# Side-chain swaps in a nanobody against a sugar-binding protein

The target is a sugar-binding protein from Gammaproteobacteria.

Target sequence: MTNPPTATRPITPENCRYYMTYTGIQLPLKLVNELEPGAISNRNTYFLAEYDDAGRVTLCQKVVYGEIELEHRYHYHDNGNLKRAEILNAENETHVMQYTEQGRMIAI

Starting nanobody, numbered sequentially: QVQLQESGGGLVQAGGSLRLSCAVSGITSGFLAMYWYRQAPGKQRELVAIIYGDGSTDYADSAKGRFTISRDNTKNTVYLQMDNLKPEDTAVYYCNALLPASSYWGQGTQVTVSS

Predicted complex (target, then binder):
Amino acid sequence: MTNPPTATRPITPENCRYYMTYTGIQLPLKLVNELEPGAISNRNTYFLAEYDDAGRVTLCQKVVYGEIELEHRYHYHDNGNLKRAEILNAENETHVMQYTEQGRMIAI
Amino acid sequence: QVQLQESGGGLVQAGGSLRLSCAVSGITSGFLAMYWYRQAPGKQRELVAIIYGDGSTDYADSAKGRFTISRDNTKNTVYLQMDNLKPEDTAVYYCNALLPASSYWGQGTQVTVSS
Repeated sequence: MTNPPTATRPITPENCRYYMTYTGIQLPLKLVNELEPGAISNRNTYFLAEYDDAGRVTLCQKVVYGEIELEHRYHYHDNGNLKRAEILNAENETHVMQYTEQGRMIAI
Repeated sequence: QVQLQESGGGLVQAGGSLRLSCAVSGITSGFLAMYWYRQAPGKQRELVAIIYGDGSTDYADSAKGRFTISRDNTKNTVYLQMDNLKPEDTAVYYCNALLPASSYWGQGTQVTVSS
């Protein structure tokens, strides 16, 4: 079983939180049903998230059978609004979504 | 289970119009964005138009003013209205759906614009 391409940024246990799933179609993903780290060993599918010092999610990974199936990376404007989401799937297809400081989608 | 099926392609004379459809099946929630891409022989696949989940749209420079992306939420179908077609619009057109935790491609539909 090969591990799909992961983000280049390492994740440490102190900065990681785990979730059963997400809700809605908003970005950043709204992760729900937080799991204790010990609970993930019994699950086929879970979400892993890393946060910055301001408590904003910067990395979200969907893990299926120990493999990263899809990854979101988030970057924020100084005002805290989402600036950029980079969405990478297991086939290395990348989608980029960008926003103004006011939250308006930016043209390609 | 999610499937995208493009239709509406064909042969049209320069200056004509076509309406492409992308029917999405197997989905029970919304999408983050839907895209139309095209690929001409010997060229890289290029983006044509985007419609986002909030209904906002964007277009590549080559499509602005001539093409319109839209959707019918009741049918989970996205359209590309293509007006004032030119021979350089000849390509296979693909739709692509981005969901929060997955993405999917259609098989493509051929558009051929004769002079």

All structures and binding effects here are computed predictions, not experimental measurements.

## Y35→R and S102→R

The binder's Y35, in CDR1, rests against target H95, while S102, in CDR3, only grazes target L70. With arginine at both, the variant is predicted to perform far worse than the starting design. No reliable pose emerges, possibly because long, charged side chains fit poorly here.

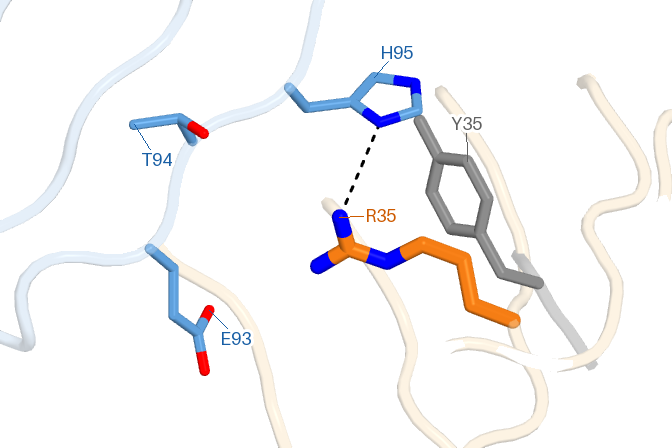
Y35→R near target E93, T94 and H95, with the old side chain gray, the new one orange and target residues blue. These views use one predicted model apiece and draw its polar contacts as dashes; some don't hold up in repeat predictions, and the text doesn't count them.

## D58→M and N96→T

D58, in CDR2, touches target A107 and I108 and hydrogen-bonds to the I108 backbone; N96, in CDR3, brushes target H95. With both swaps, the binder is predicted to bind more tightly, making this the best design so far. M58 lies against I108, and T96 makes no lasting contact. Methionine may suit the target's hydrophobic tail better than a carboxylate, though either swap could be responsible.

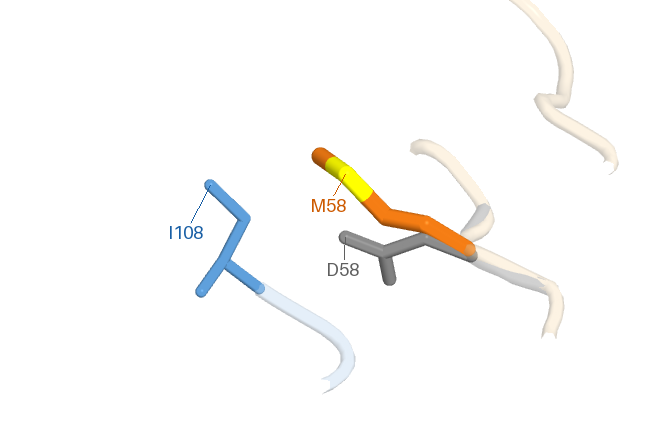
D58→M beside target I108, with the old binder laid onto the new pose.

## S56→P and L98→S

The binder's S56 skims target M105, and L98 sits against target I87 and H95. Carrying proline and serine there, the binder is greatly impaired in predicted binding relative to the best design so far. It finds no convincing pose. Serine gives up leucine's hydrophobic surface, and proline could distort CDR2.

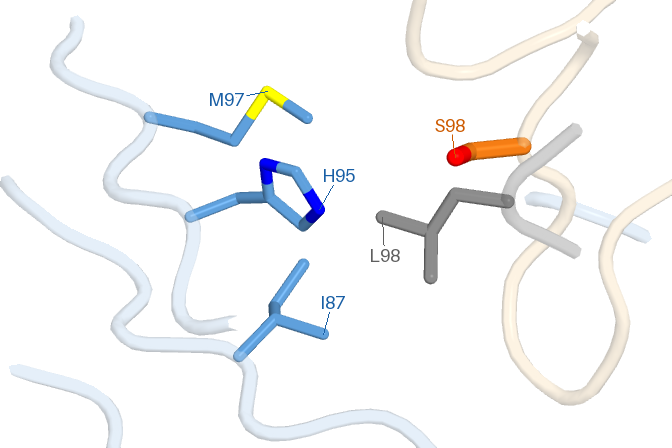
L98→S near target I87, H95 and M97.

## Y52→F and M58→Y

In CDR2, Y52 covers target M97 and M105, and M58 meets target I108. Should both swaps be adopted, the target is expected to be held more weakly. F52 keeps both methionine contacts, while Y58 trades I108 for A107. A rigid ring may follow the tail less well than methionine, although the lost hydroxyl at 52 could also matter.

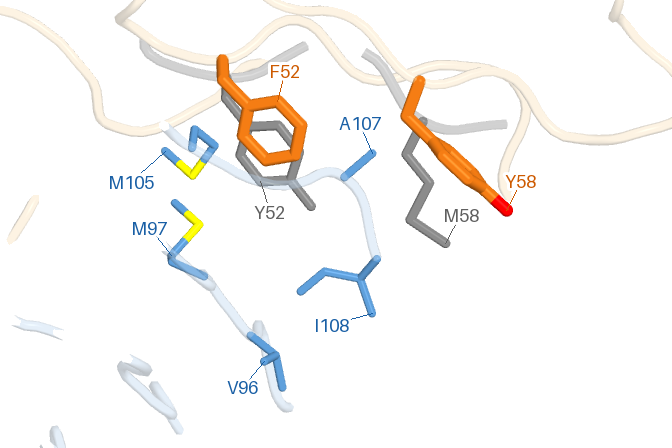
Y52→F and M58→Y among target M97, M105, A107 and I108.

## Y35→R and L98→Y

The binder's Y35 now hydrogen-bonds to target H95 as well as leaning on it, and L98 contacts target I87 and H95. This variant is predicted to perform far worse than the best design so far. It has no dependable pose, perhaps because both side chains flanking H95 change shape at once.

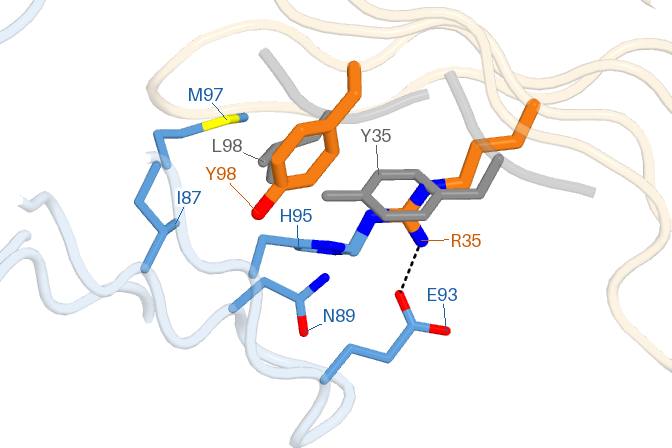
L98→Y and Y35→R around target I87, E93, H95 and M97.

## G30→Q, Y35→E, Y52→K and S103→G

The binder's G30 and S103 lightly touch target I25 and N89, respectively; Y35 engages target H95, and Y52 the two methionines. With all four swaps, modelled binding is much looser. No pose is trustworthy. Putting charges in place of two interface rings is a plausible cause.

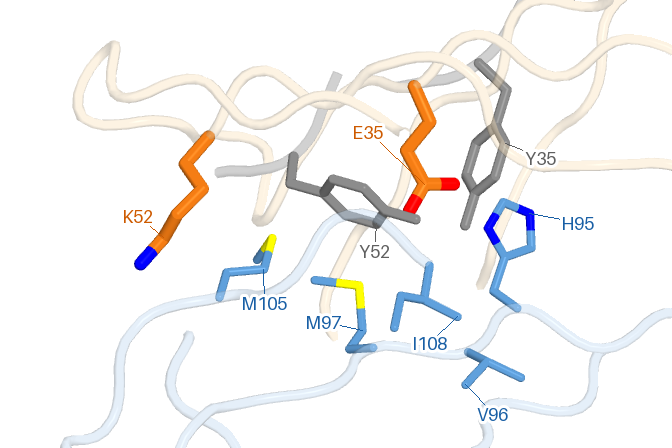
Y52→K and Y35→E near target H95, M97 and M105.

## Y52→I and P100→M

Y52 lies over target M97 and M105. P100, in CDR3, nestles against target Y22 and I25, its backbone hydrogen-bonded to target H72. Carrying these swaps, the binder is severely impaired in predicted binding. It fails to settle on the target. Both replacements are hydrophobic, so shape or the loss of proline's rigidity may be to blame.

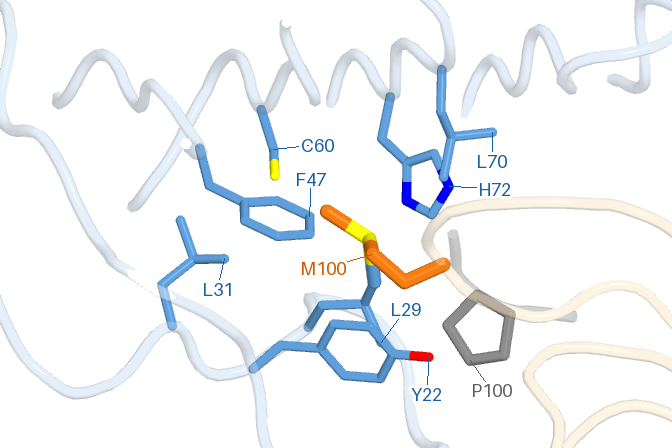
P100→M near target Y22, L29, L70 and H72.

## Y52→V and S103→N

The binder's Y52 spans target M97 and M105, while S103 just reaches target N89. With this pair, the target is expected to be held much more weakly. N103 hydrogen-bonds to N89, but V52 retains only M105. Binder L32 moves from M97 to target I25, M58 gains M105, and Y35 loses its hydrogen bond to H95. The new contacts apparently cannot offset the losses.

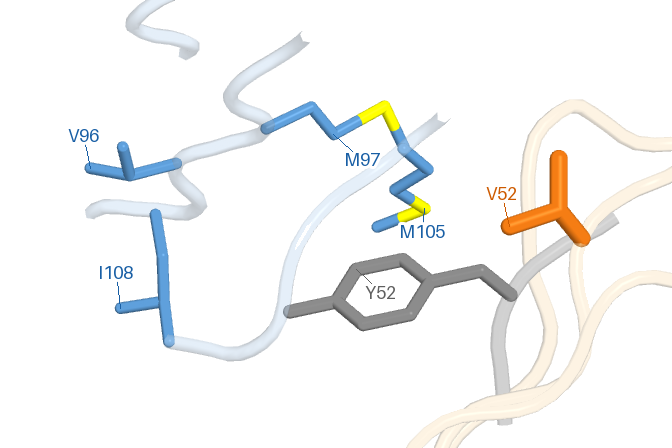
Y52→V near target V96, M97, M105 and I108.

## L32→W and M58→Q

L32, in CDR1, touches target L27 and M97, and M58 rests on target I108. The variant is predicted to perform far worse than the best design so far. Its placement is unresolved. Tryptophan may be too bulky, and glutamine brings a polar group to a greasy contact.

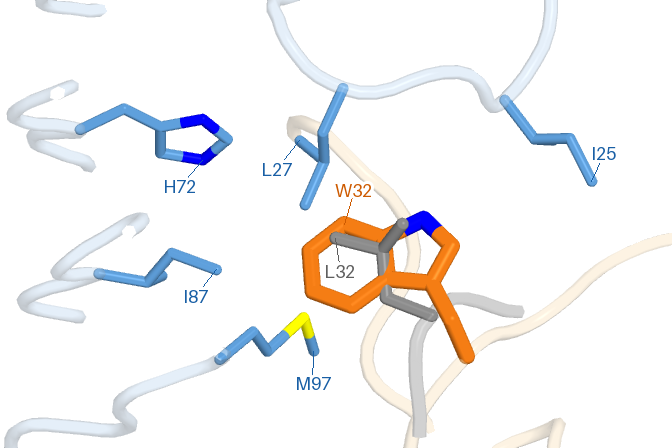
L32→W near target I25, L27 and M97.

## G30→T, Y52→V, D54→S and A101→V

The binder's G30 grazes target I25, Y52 contacts target M97 and M105, and D54 also meets M105. A101 touches target Y22 and F47, with a backbone hydrogen bond to target K62. With these four swaps, the binder is predicted to bind more tightly, and this becomes the best design so far.

The pose shifts. V52 lies along target M105, I106 and A107. S54 contacts target R104 and M105 and hydrogen-bonds to the M105 backbone, while the unchanged S56 meets I106 and bonds to the A107 backbone. V101 reaches target Y22, L29 and L70; T30 still only grazes I25. Binder L98 exchanges I87 for M97, L32 loses M97, and P100 loses Y22.

Smaller side chains probably let CDR2 approach the tail's backbone. Since Y52→V also appeared in a much weaker prediction, its value seems to depend on the accompanying swaps.

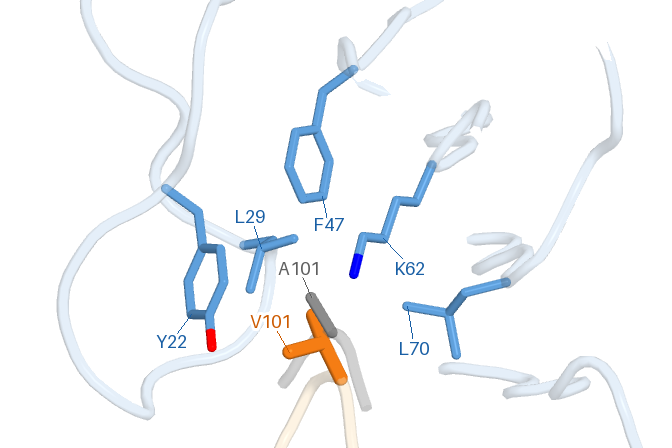
A101→V among target Y22, L29, F47, K62 and L70.

## S54→F and P100→W

The binder's S54 contacts target R104 and bonds to the M105 backbone; P100 fits against target I25 and L29, still bonded to H72. Carrying two aromatics there, the binder is greatly impaired in predicted binding relative to the new best design. No credible pose remains, suggesting that at least one site lacks room.

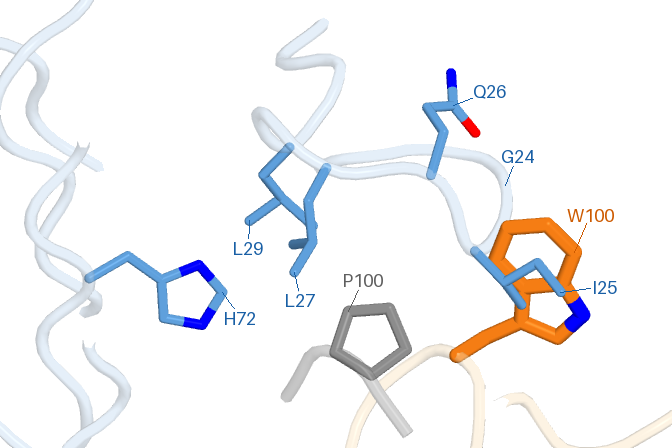
P100→W near target I25, L27, L29 and H72, with the variant laid onto the earlier design's pose.

## S56→G and P100→A

The binder's S56 touches target I106 and bonds to the A107 backbone, and P100 meets target I25, L29 and H72. Should both be trimmed, the target is expected to be held far more weakly. In a shifted pose, G56 merely skims A107, A100 keeps only the backbone bond to H72, and target M97 passes from binder L98 to V52. The missing hydrogen bond and proline packing probably both count.

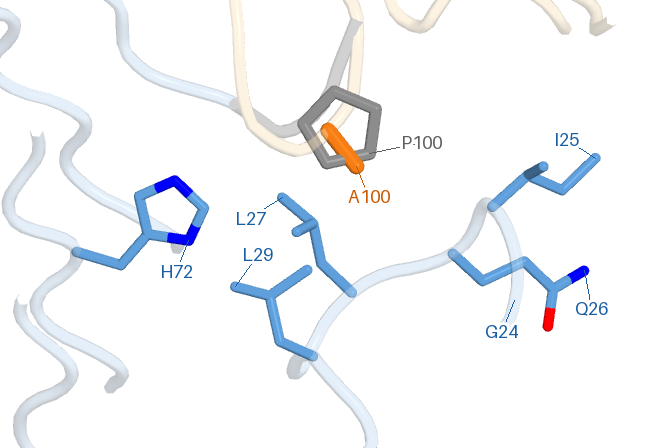
P100→A near target I25, L27, L29 and H72.

## Y35→F and V52→L

The binder's Y35 stacks against and hydrogen-bonds to target H95, while V52 follows target M105 through A107. This variant is predicted to perform far worse than the best design so far. F35 still touches H95 but cannot form the bond, and L52 reaches only M105. The pose moves, and S54 loses its hold on the tail, despite new contacts from binder T30, Y37 and L98. Leucine may push CDR2 outward, compounding the lost hydroxyl.

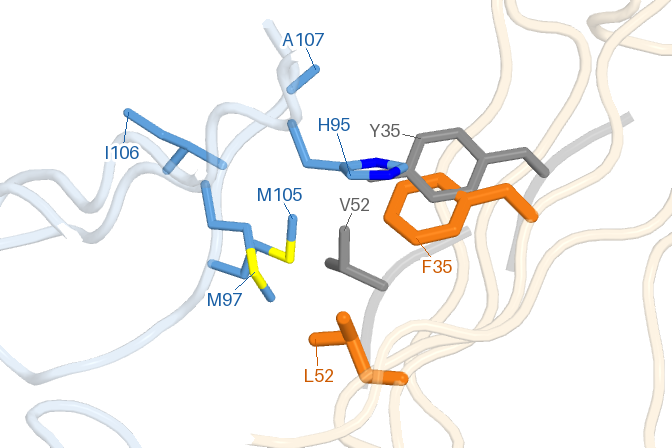
V52→L and Y35→F near target H95, M105, I106 and A107.

## T30→I, A33→Y, P100→F and V101→G

In CDR1, T30 brushes target I25 and A33 touches target M97. In CDR3, P100 and V101 together cover target Y22, I25, L29 and L70. With all four swaps, modelled binding is much looser. There is no clear pose. The rings may crowd the interface, while glycine removes valine's packing.

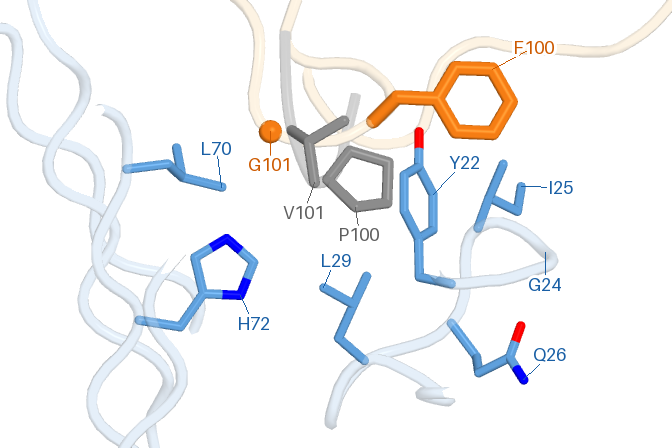
P100→F and V101→G near target Y22, I25, L29 and L70, with the variant laid onto the earlier design's pose.

## L32→Q and L98→E

The binder's L32 meets target L27, and L98 lies against target H95 and M97. Carrying these polar replacements, the binder is severely impaired in predicted binding. No reliable arrangement appears, probably because burying an amide or carboxylate against largely nonpolar partners is costly.

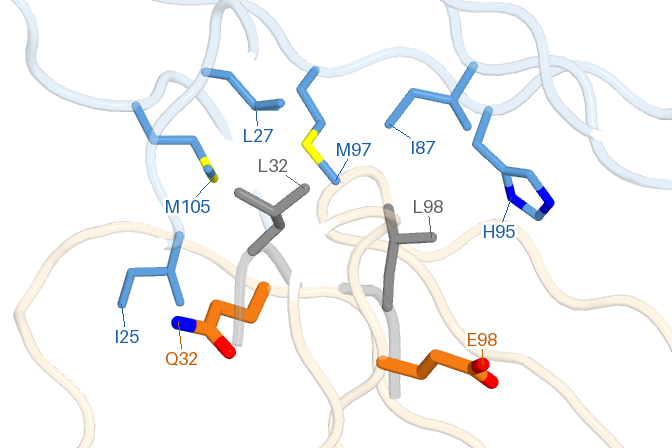
L32→Q and L98→E near target L27, H95 and M97.

## L98→Y, L99→F, V101→M and S103→Y

Along CDR3, L98 contacts target H95 and M97, L99 grazes target I25, V101 meets target Y22, L29 and L70, and S103 hydrogen-bonds to target E93. With all four enlarged, the target is expected to be held much more weakly. No firm pose is found; the loop has plausibly outgrown its space.

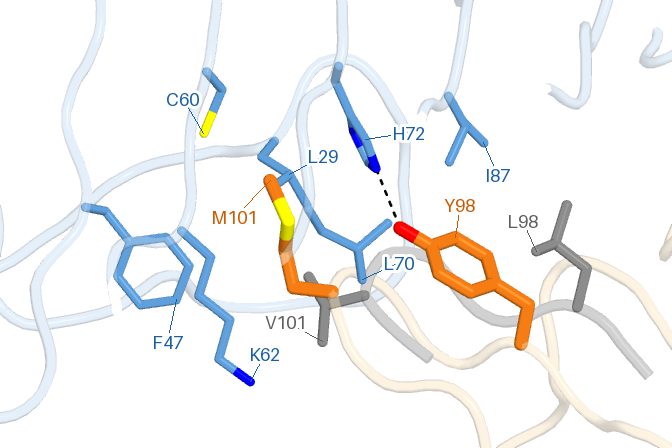
V101→M and L98→Y near target L29, L70, H72 and I87.

## S54→D, S56→T, M58→K and V101→A

The binder's S54 and S56 bond to the target tail's backbone, M58 covers target A107 and I108, and V101 touches target Y22, L29 and L70. This variant is predicted to perform far worse than the best design so far. The pose shifts: D54 has no stable contact, T56 and K58 reach only target M105, and A101 skims target K62 and L70. V52 loses I106 and A107. Several earlier contacts return, but apparently cannot replace the grip on the tail.

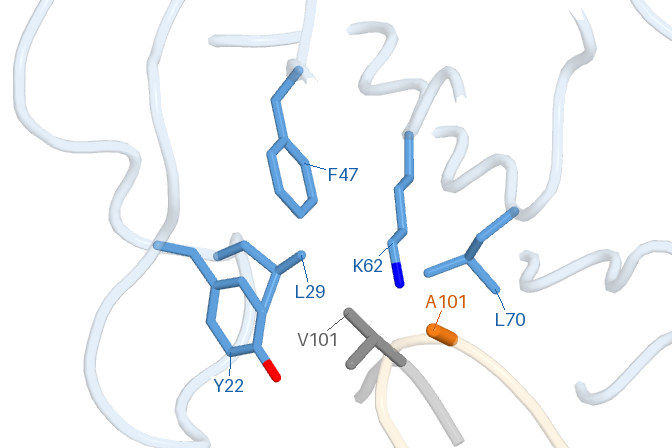
V101→A among target Y22, L29, F47, K62 and L70.

## The resulting design

The best design overall carries G30→T, Y52→V, D54→S, D58→M, N96→T and A101→V. It is predicted to bind far better than the start, with moderate confidence in the modelled interface.

Final sequence: QVQLQESGGGLVQAGGSLRLSCAVSGITSTFLAMYWYRQAPGKQRELVAIIVGSGSTMYADSAKGRFTISRDNTKNTVYLQMDNLKPEDTAVYYCTALLPVSSYWGQGTQVTVSS

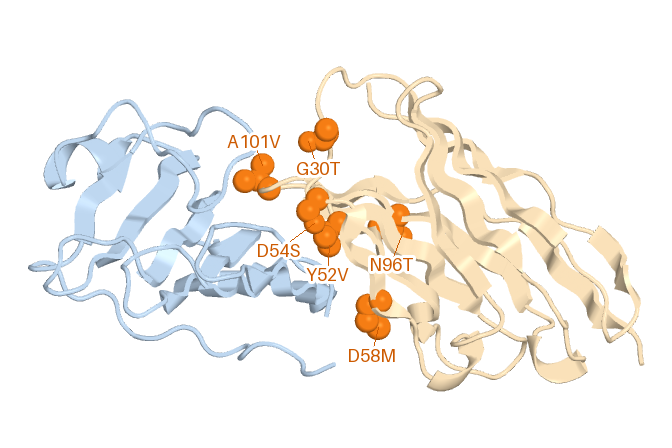
The final complex, with the target pale blue, the binder pale orange and side chains that differ from the start as orange spheres.

## What this target wants

Every round combines swaps, so preferences at single positions are inferences. Along the target's tail, R104 to I108, the predictions favor a compact CDR2: valine at 52 together with serines at 54 and 56 that hydrogen-bond to the target backbone, and a flexible, nonpolar methionine at 58.

At target H95 and M97, they favor binder Y35 with its hydroxyl, L98 and a small A33. The hydrophobic patch of target Y22, I25, L27, L29 and L70 suits binder L32, P100 and V101, with the P100 backbone bonded to target H72. Binder S103 and W105 add hydrogen bonds to target E93.

The predictions argue against charged or polar replacements for the packing residues, added bulk in CDR3 or at 32, 33 and 54, and trimming away S56, P100 or V101.